Reshaping a nanobody against a DUF6876 protein

The starting design is a nanobody modelled against a DUF6876 domain-containing protein from Methylotenera sp. All structures and binding effects here are computed, not measured.

Target: MTLQEDLKQFTGTEHWHPFWLGTMHYTDGVKHFANTAGAYWFLDIVGTEVAELQADNPFISVELTVKDMKANIKATDGNGNTLWTRYIEFTDCPDGVYSFYLIDKVFLLTSEY

Starting nanobody: QVQLVETGGGLVQTGGSLRLSCKASGRTSGIAWYGWFRQAPGKERDFVAKISSFLGKTTYADSVKGRFTISRDNASNMVYLLMNNLKPEDTAVYYCAATSLPFRHLYEPKDFAYWGQGTQVTVSS

Computed backbone of the complex, before any changes:
């Protein structure tokens, strides 16, 4: 089972994990992603650079695209408009496209909403 | 704070239809789900339907599936429950509810932080 397939099994959360800066919480599914993919750096970027966009954007879609140890992060609103992007020169995260929402300062997998 | 006000309840014959309305006001930008619950005399408050604020996804209790339709107008902050083919067992006080919790499996009253005062629906035989 690929990591992407594994993530689709998360449809809710038991615990609300506070991000260390206090800007958001994240779900059990997001925590599982960060642990399995070695991707707490991604949570750090979202919590420091994307979470502040919530004030003007009640719904944010976040997509992490990983290929050949490089990544792109793209944040969009509910209307397809790009809010923010970032290129990552190196990551051990497995290749794939990982999709998330940031809603009311909760960072969650798309399967959980 | 979020305020919810229901209207549209009343007396209707079996097989009839009603549309309930819920006006949401206040700090509504963080609301992830709107829902309808109902409470028959002597019973617990039961889930009827919900709609996700940002994606428009709908979920229905099995007892109302195919007969009731939940919808939302983002511009007016109105949530509607169109109830068709009403039965005596649909008689209840209907409550509009809202939550900022952005999770799919929210079906219990404790999952919803904001509540209207309710509107009575009575279905006569």
């Amino acid at each position: 089972m690929t990591l992407q397939e594994d993530l689709k099994q998360f449809t809710g959360t038991e615990h609300w994990h506070p991000f260390w800066l206090g800007t958001m919480h994240y779900t059990d599914g997001v925590k599982h992603f960060a642990n399995t993919a070695g991707a707490y750096w991604f949570l750090d970027i979202v919590g420091t650079e994307v979470a502040e966009l919530q004030a003007d954007n009640p719904f944010i879609s976040v997509e992490l695209t990983v290929k050949d140890m490089k990544a792109n992060i793209k944040a969009t609103d509910g209307n397809g408009n790009t809010l923010w992007t970032r290129y990552i020169e190196f990551t051990d995260c497995p290749d794939g496209v990982y999709s998330f929402y940031l809603i009311d300062k909760v960072f969650l997998l798309t399967s959980e909403y | 704070q979020v305020q919810l006000v229901e209207t549209g309840g009343g007396l209707v014959q079996t097989g009839g239809s009603l549309r309930l309305s819920c006006k949401a006001s206040g700090r509504t930008s963080g609301i992830a789900w709107y829902g309808w619950f109902r409470q028959a005399p002597g019973k617990e408050r039961d889930f009827v339907a919900k709609i996700s604020s940002f994606l428009g996804k709908t979920t229905y209790a099995d007892s109302v599936k195919g007969r009731f339709t939940i919808s939302r107008d983002n511009a007016s902050n109105m949530v509607y429950l169109l109830m068709n083919n009403l039965k005596p067992e649909d008689t209840a006080v209907y409550y509009c509810a809202a939550t900022s919790l952005p999770f799919r499996h929210l079906y219990e009253p404790k999952d919803f932080a904001y509540w209207g005062q309710g509107t009575q629906v009575t279905v006569s035989s």

Numbering runs sequentially along each chain, with no antibody scheme. The binder's three loops gather around the target's last residue, Tyr113. CDR2 also covers target Pro58 and Phe59, while CDR3 lies across target Ile103, Val106 and Leu108 and reaches Trp16. Every swap is made in the binder, on the running best, which at first is the starting design.

1. Binder Ser52 touches target Tyr113, Leu101 meets target Trp16, Pro102 covers the hydrophobic patch around target Val106, and Arg104 hydrogen-bonds to the target's tail. Does S52V+L101W+P102M+R104F weaken binding? Yes, predicted binding falls sharply. No reliable pose emerges; the added bulk may crowd the site, but no single swap can be blamed.

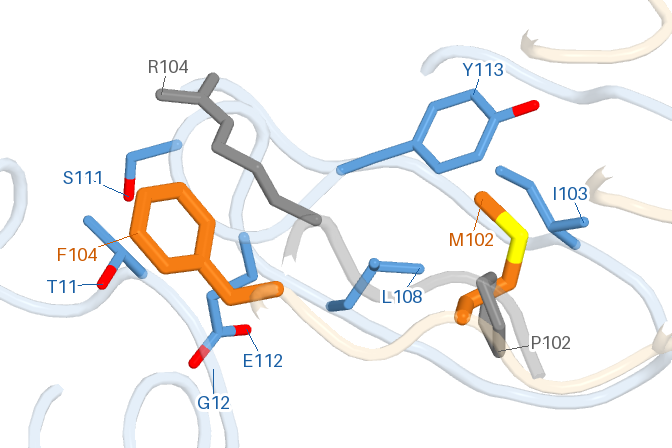
P102M+R104F is overlaid on the earlier pose near target Ile103, Leu108 and Tyr113, with old side chains gray, new ones orange and target residues blue. Here and below, any dashes link polar atoms that lie close in one sampled model; the text follows the consensus of the predictions, so the two can differ.

2. Binder Pro102 rests on target Ile103, Val106, Leu108 and Tyr113, and Arg104 bonds to the backbone of target Glu112 and Tyr113. Which word fits predicted binding for P102Q+R104E, stronger or weaker? Weaker, by far. The binder cannot be placed with confidence. Polar glutamine probably suits the greasy patch poorly, and glutamate may repel the target's acidic end.

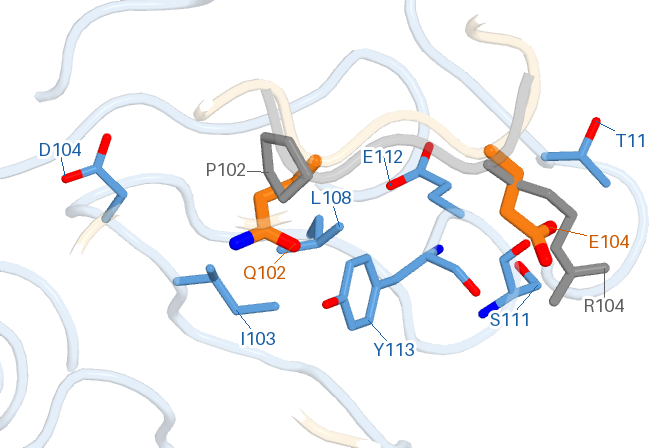
P102Q+R104E is overlaid on the earlier pose near target Ile103, Glu112 and Tyr113.

3. Binder Phe54 lies against target Pro58, Phe59, Ile103 and Tyr113, and Leu101 against target Trp16. Would you say F54Y+L101F binds more tightly or more loosely than the running best? Neither; it is predicted to bind about as well, and is not kept. Tyr54 loses only target Pro58 and Phe101 still meets target Trp16, so both rings seem tolerated.

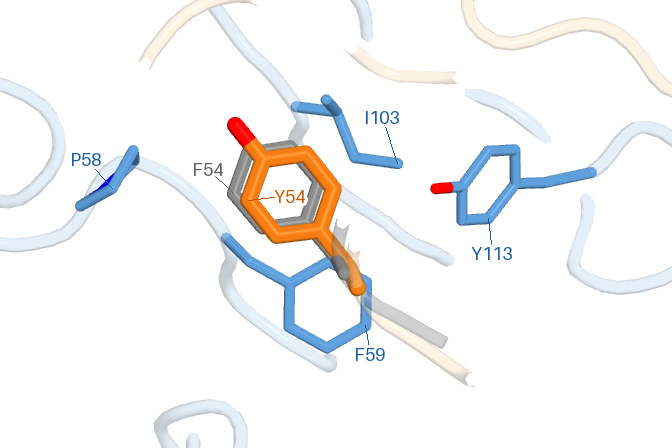
F54Y is shown with target Pro58, Phe59, Ile103 and Tyr113.

4. Binder Ala32, Ser52, Ser53 and Arg104 all contact target Tyr113. Does A32S+S52V+S53R+R104G weaken binding? Yes, severely, in the prediction. There is no trustworthy pose to inspect, but changing so many neighbours of that tyrosine plausibly dismantles its pocket.

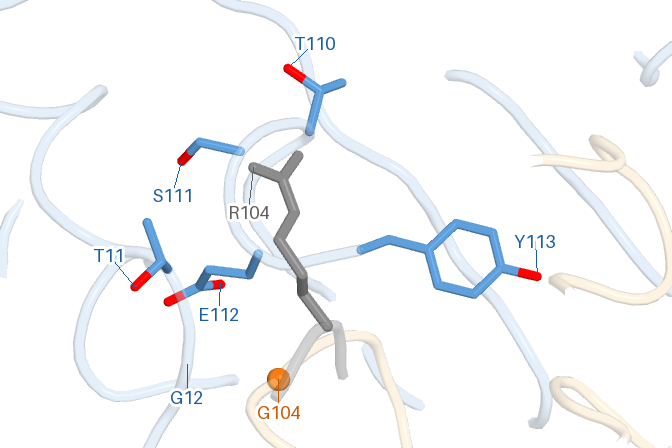
R104G is overlaid on the earlier pose near target Thr11, Glu112 and Tyr113.

5. Binder Gly30 grazes target Asp104, and Ser52 presses against target Tyr113. Is predicted binding stronger or weaker with G30A+S52G? Much weaker. Ala30 now rests on target Asp104, but Gly52 hardly reaches the tyrosine. Binder Ser53 and Phe54 lose their backbone hydrogen bonds to it, and Phe54 its packing there too. Ser52 may brace this turn, although the swaps are not separated.

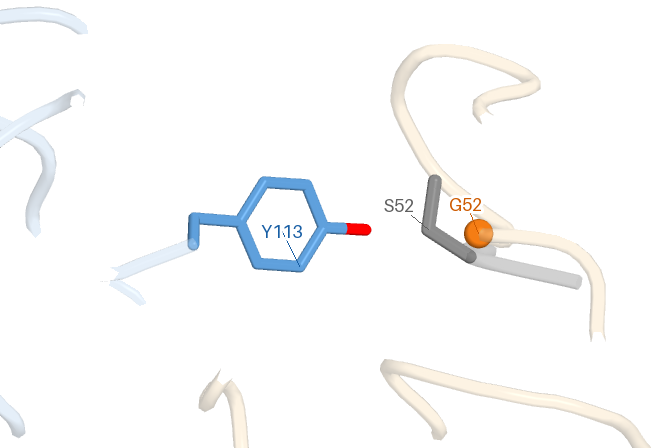
S52G is shown with target Tyr113.

6. Binder Phe54 sits by target Pro58 and Phe59, while Phe103 spans target Thr13, Trp16, Thr27, Val106 and Leu108. Would you expect F54W+F103R to bind more tightly or more loosely? Far more loosely, by computation, with no dependable pose. Burying arginine's charge on a largely nonpolar surface is a likely cost.

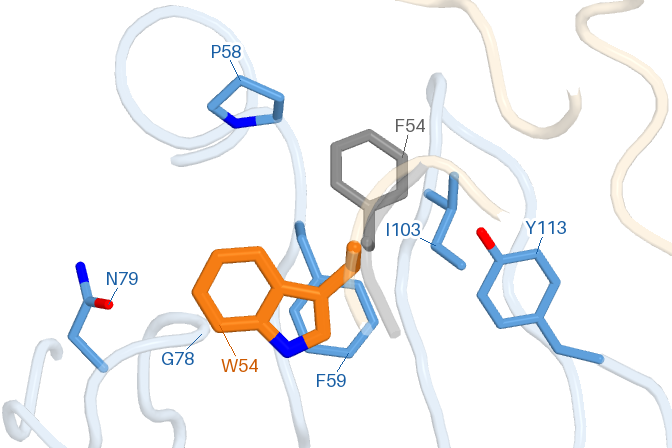
F54W is overlaid on the earlier pose near target Pro58, Phe59, Ile103 and Tyr113.

7. Binder Gly30 only brushes target Asp104, whereas Phe54 nestles among target Pro58, Phe59, Ile103 and Tyr113. Does G30Y+F54A weaken binding? Yes, the predicted loss is large. The pose becomes uncertain. Alanine probably leaves the ring's space empty, and Tyr30 may be hard to accommodate.

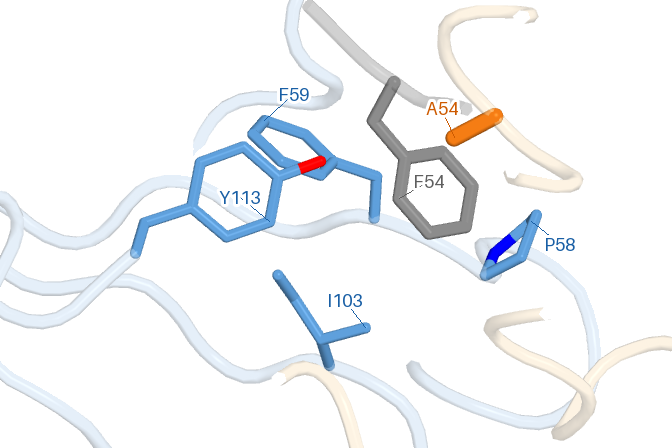
F54A is shown with target Pro58, Phe59, Ile103 and Tyr113.

8. Binder Phe54 and Leu55 share target Phe59 and Tyr113, with Leu55 also reaching target Tyr101. Which word fits predicted binding for F54W+L55I, stronger or weaker? Stronger, and this becomes the running best. Both new residues keep the old partners, perhaps filling the hydrophobic space more snugly. Elsewhere, binder Phe103 gains target Gly12, and Arg104 bonds to the backbone of target Thr11 and Thr110. Binder Pro102 loses target Val106, and His105 its bond to target Thr11.

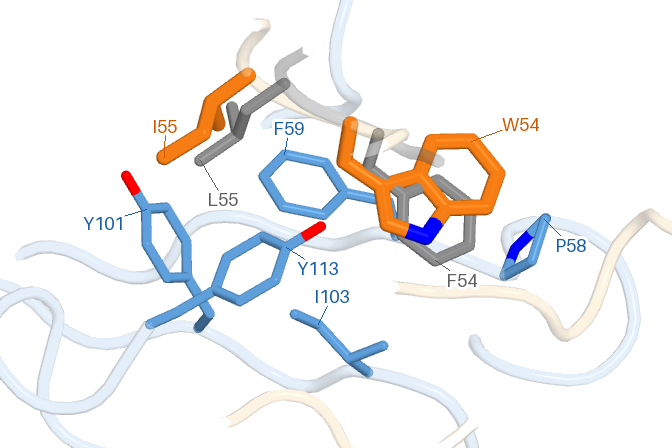
F54W+L55I is shown with target Pro58, Phe59, Tyr101, Ile103 and Tyr113.

9. Binder Lys57 skims target Tyr113, Leu101 meets target Trp16, Phe103 spreads across target Trp16, Val106 and their neighbours, and Tyr107 has no lasting contact. Would you say K57R+L101T+F103L+Y107N binds more tightly or more loosely? More tightly, in the prediction, so all four swaps carry forward. Arg57 lies against target Tyr113 and hydrogen-bonds to its backbone and that of Thr110. Binder Thr101 keeps target Trp16, Leu103 holds just target Thr13 and Trp16, and Asn107 stays clear. Binder Pro102 regains target Val106, while Arg104 loses its newly gained bonds. Arginine's reach may explain the improvement, but its share is not isolated.

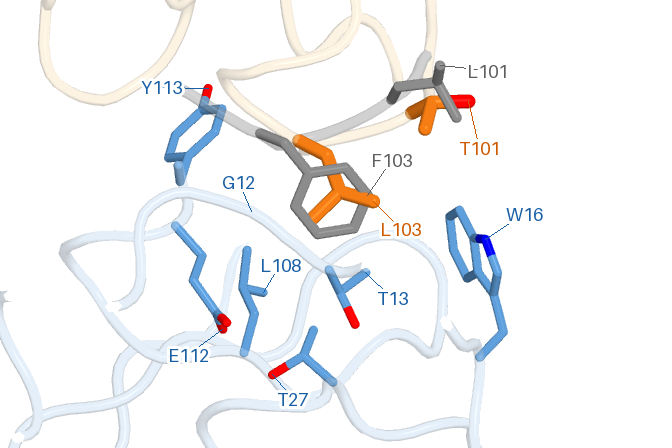
F103L+L101T is shown with target Thr13, Trp16, Thr27 and Leu108.

10. Binder Ser29 now just grazes target Pro58, and Ser53 bonds through its backbone to target Tyr113. Does S29G+S53N weaken binding? No, predicted binding looks unaffected, and the running best stays. Gly29 remains marginal and Asn53 makes the same bond, which presumably depends little on the side chain.

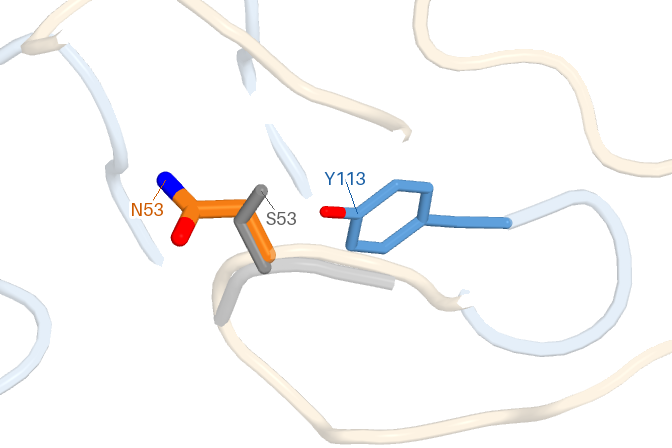
S53N is shown with target Tyr113.

11. Binder Ser52 and Pro102 both touch target Tyr113, and Pro102 also covers the target's Val106 patch. Is predicted binding stronger or weaker with S52R+P102Y? Far weaker. No convincing pose is found, possibly because these compact sites have no room for large side chains.

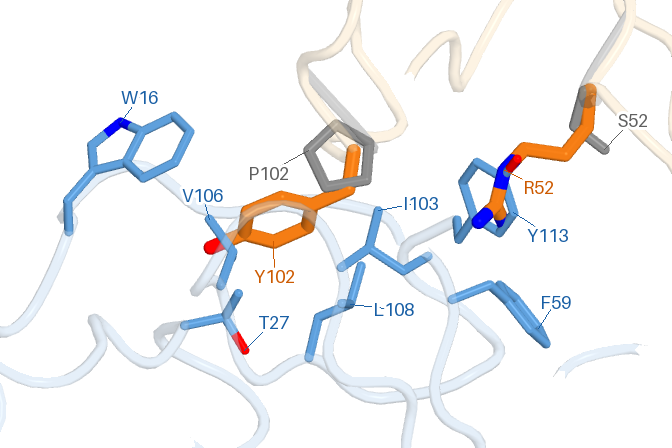
S52R+P102Y is overlaid on the earlier pose near target Ile103, Val106, Leu108 and Tyr113.

12. Binder Ala32, Trp33, Ile55 and Pro102 surround target Tyr113. Would you expect A32L+W33F+I55V+P102G to bind more tightly or more loosely? Much more loosely, by computation, and the placement is unreliable. Leucine may crowd one wall of the pocket while the other swaps thin the rest, and glycine may slacken CDR3.

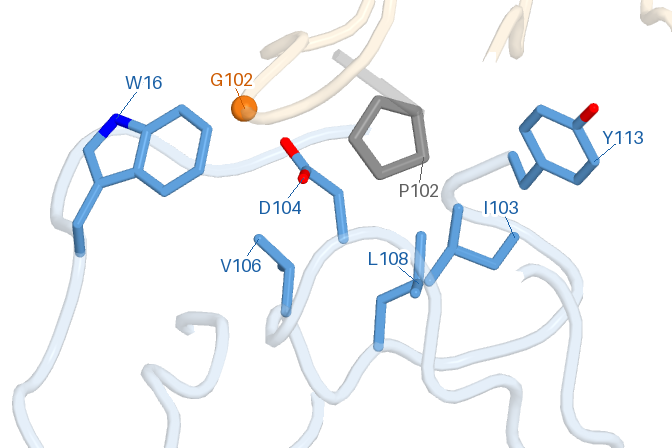
P102G is overlaid on the earlier pose near target Ile103, Val106, Leu108 and Tyr113.

13. Binder Ile55 touches target Phe59, Tyr101 and Tyr113, and Leu103 touches target Thr13 and Trp16. Does I55L+L103F weaken binding? Yes, it is predicted to. Phe103 recovers target Thr27, Val106 and Leu108, but Leu55 loses target Phe59 and binder Pro102 loses target Val106. The ring may compete with the proline here, though either swap could be responsible.

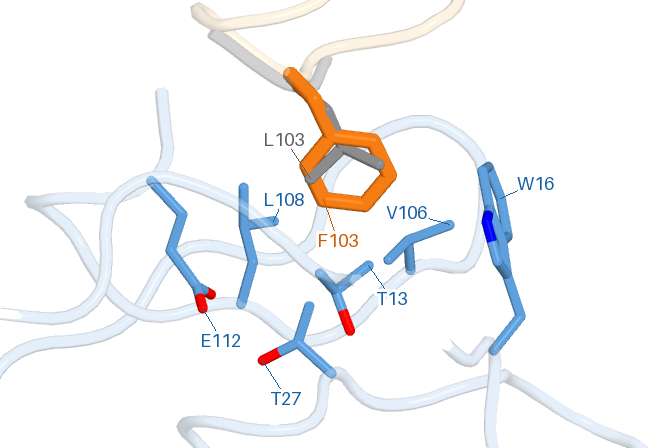
L103F is shown with target Thr13, Trp16, Thr27, Val106 and Leu108.

14. Binder Trp54 and Pro102 flank target Ile103, Arg104 pairs backbones with target Glu112, and His105 bonds to target Thr13. Which word fits predicted binding for W54Y+P102E+R104P+H105N, stronger or weaker? Weaker, by a wide margin, with no settled pose. Glutamate would bring charge to a hydrophobic patch, and proline, lacking a backbone NH, may disrupt the pairing.

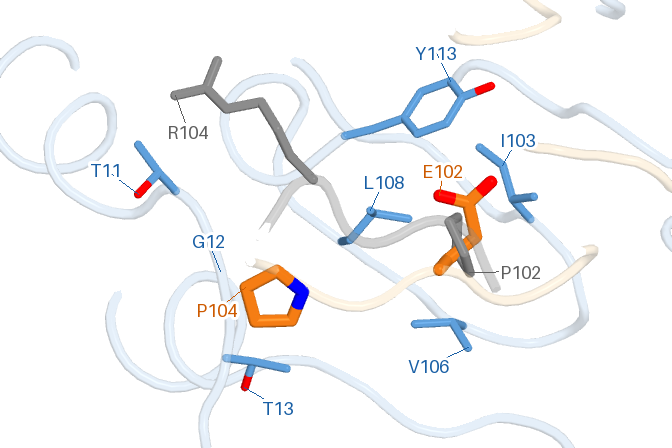
P102E+R104P is overlaid on the earlier pose near target Thr11, Val106, Leu108 and Tyr113.

15. Binder Thr101 meets target Trp16, while Arg104 lies against target Thr11 and Tyr113 and bonds to Glu112. Would you say T101V+R104Y binds more tightly or more loosely? Far more loosely, in the prediction. Val101 keeps its partner and Tyr104 gives up only target Thr11, while binder Arg57 shifts a bond from target Thr110 to Ser111. These small changes hardly explain the drop; losing positive charge near the target's acidic end might.

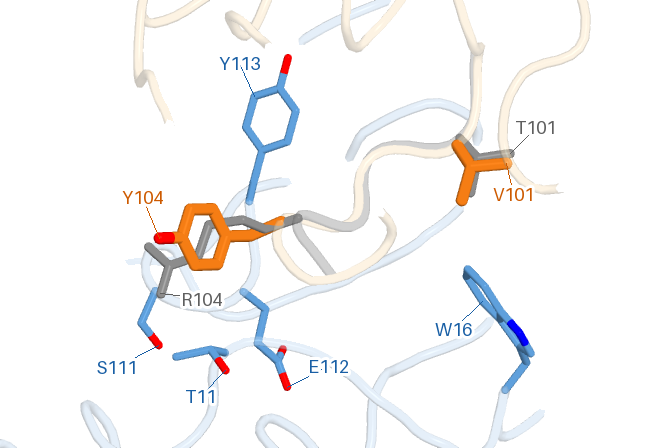
T101V+R104Y is shown with target Thr11, Trp16, Glu112 and Tyr113.

16. Binder Arg57 bonds to the backbone of target Thr110 and Tyr113, and Leu103 rests on target Thr13 and Trp16. Does R57Y+L103A weaken binding? Yes, predicted binding drops steeply, leaving the pose in doubt. Tyrosine probably cannot reproduce arginine's bonds, and alanine offers little surface for packing.

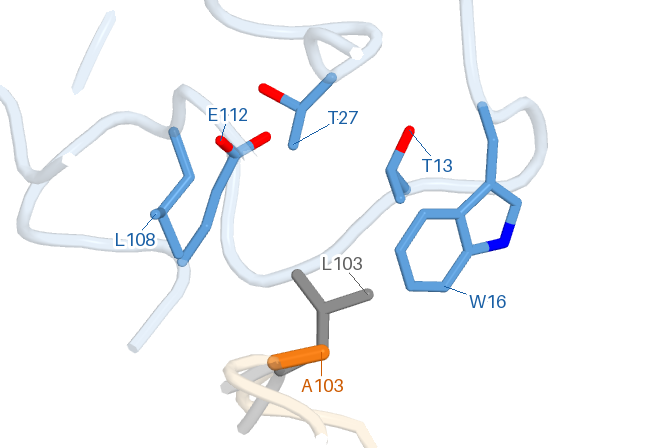
L103A is overlaid on the earlier pose near target Thr13, Trp16 and Leu108.

17. Binder Trp54 contacts target Pro58, Phe59, Ile103 and Tyr113, and Leu103 contacts target Thr13 and Trp16. Is predicted binding stronger or weaker with W54F+L103F? Weaker. Phe54 keeps the same partners and Phe103 reaches more widely, yet binder Pro102 again loses target Val106, and binder His105 shifts toward target Thr11. Touching more residues apparently need not mean fitting better, though the smaller ring at 54 may also matter.

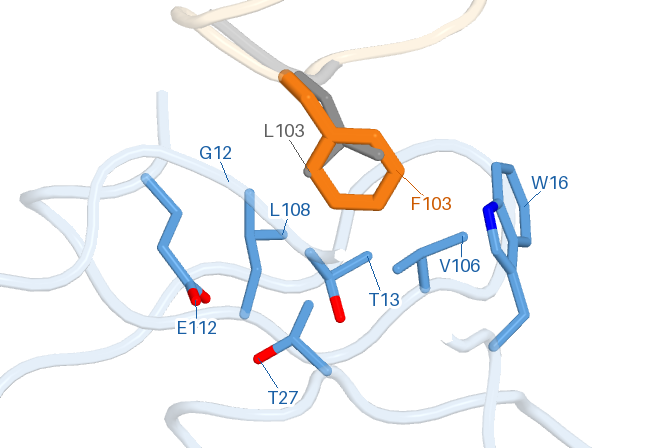
L103F is shown with target Gly12, Thr13, Trp16, Thr27, Val106 and Leu108.

18. Binder Thr99 and Asp111, both in CDR3, make no persistent contact with the target. Would you expect T99G+D111T to bind more tightly or more loosely? More tightly, by computation, making this the running best. Neither new residue engages the target, and binder Ile55 loses target Phe59, so contacts do not explain the gain. A change in loop shape or the removal of a negative charge may help.

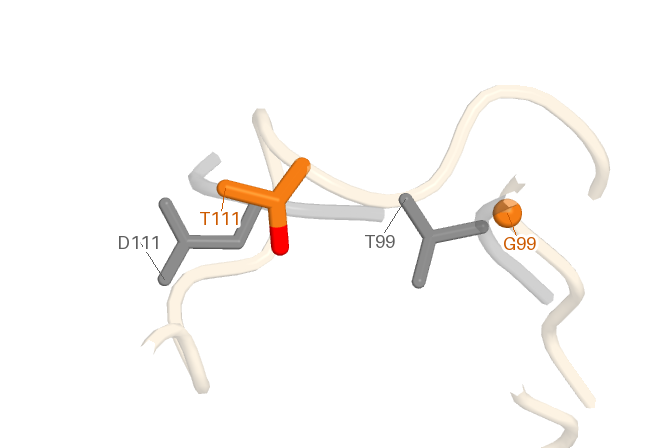
T99G+D111T is shown, with no target residue near enough to draw.

19. Binder Leu103 now touches target Gly12, Thr13 and Trp16, while Arg104 engages target Thr11, Ser111, Glu112 and Tyr113. Does L103G+R104A weaken binding? Yes, a large loss is predicted, and no credible pose remains. Trimming both side chains probably strips CDR3 of packing and a useful charge.

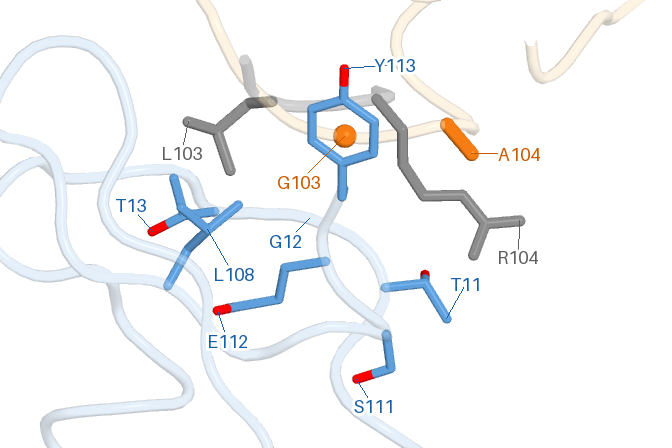
L103G+R104A is shown with target Thr11, Gly12, Thr13, Glu112 and Tyr113.

The best design overall is variant 18, which carries F54W+L55I+K57R+T99G+L101T+F103L+Y107N+D111T. It is predicted to bind far better than the start, and its interface is modelled with confidence.

Final nanobody: QVQLVETGGGLVQTGGSLRLSCKASGRTSGIAWYGWFRQAPGKERDFVAKISSWIGRTTYADSVKGRFTISRDNASNMVYLLMNNLKPEDTAVYYCAAGSTPLRHLNEPKTFAYWGQGTQVTVSS

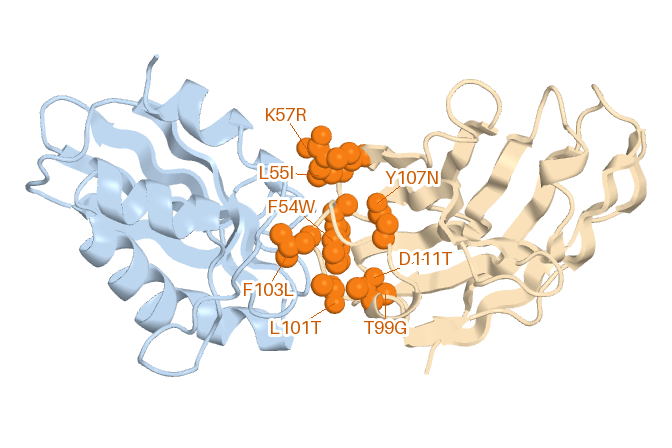
The final complex has the target in pale blue and the binder in pale orange, with side chains that differ from the start as orange spheres.

What does this target want from a binder? The predictions favor a close-fitting pocket around target Tyr113, with backbone hydrogen bonds from binder positions 32, 53 and 54 and packing from Trp33 and a small Ser52. In CDR2 they favor a large aromatic at 54 beside a branched hydrophobic residue at 55, best as tryptophan with isoleucine, and an arginine at 57 to reach the backbone of the target's tail.

In CDR3 they favor Pro102 on the target's hydrophobic strands, a medium-sized Leu103 against target Trp16, and a positive Arg104 by the acidic end. Binder positions 29, 53 and 101 tolerate some change, and positions away from the interface, such as 99 and 111 together, can contribute.

The predictions argue against replacing binder Ser52, Pro102 or Arg104, cutting 54 or 103 down to a tiny residue, or putting charge on the hydrophobic patch. Every such variant fares far worse, though each carries several swaps, so the individual costs remain inferences.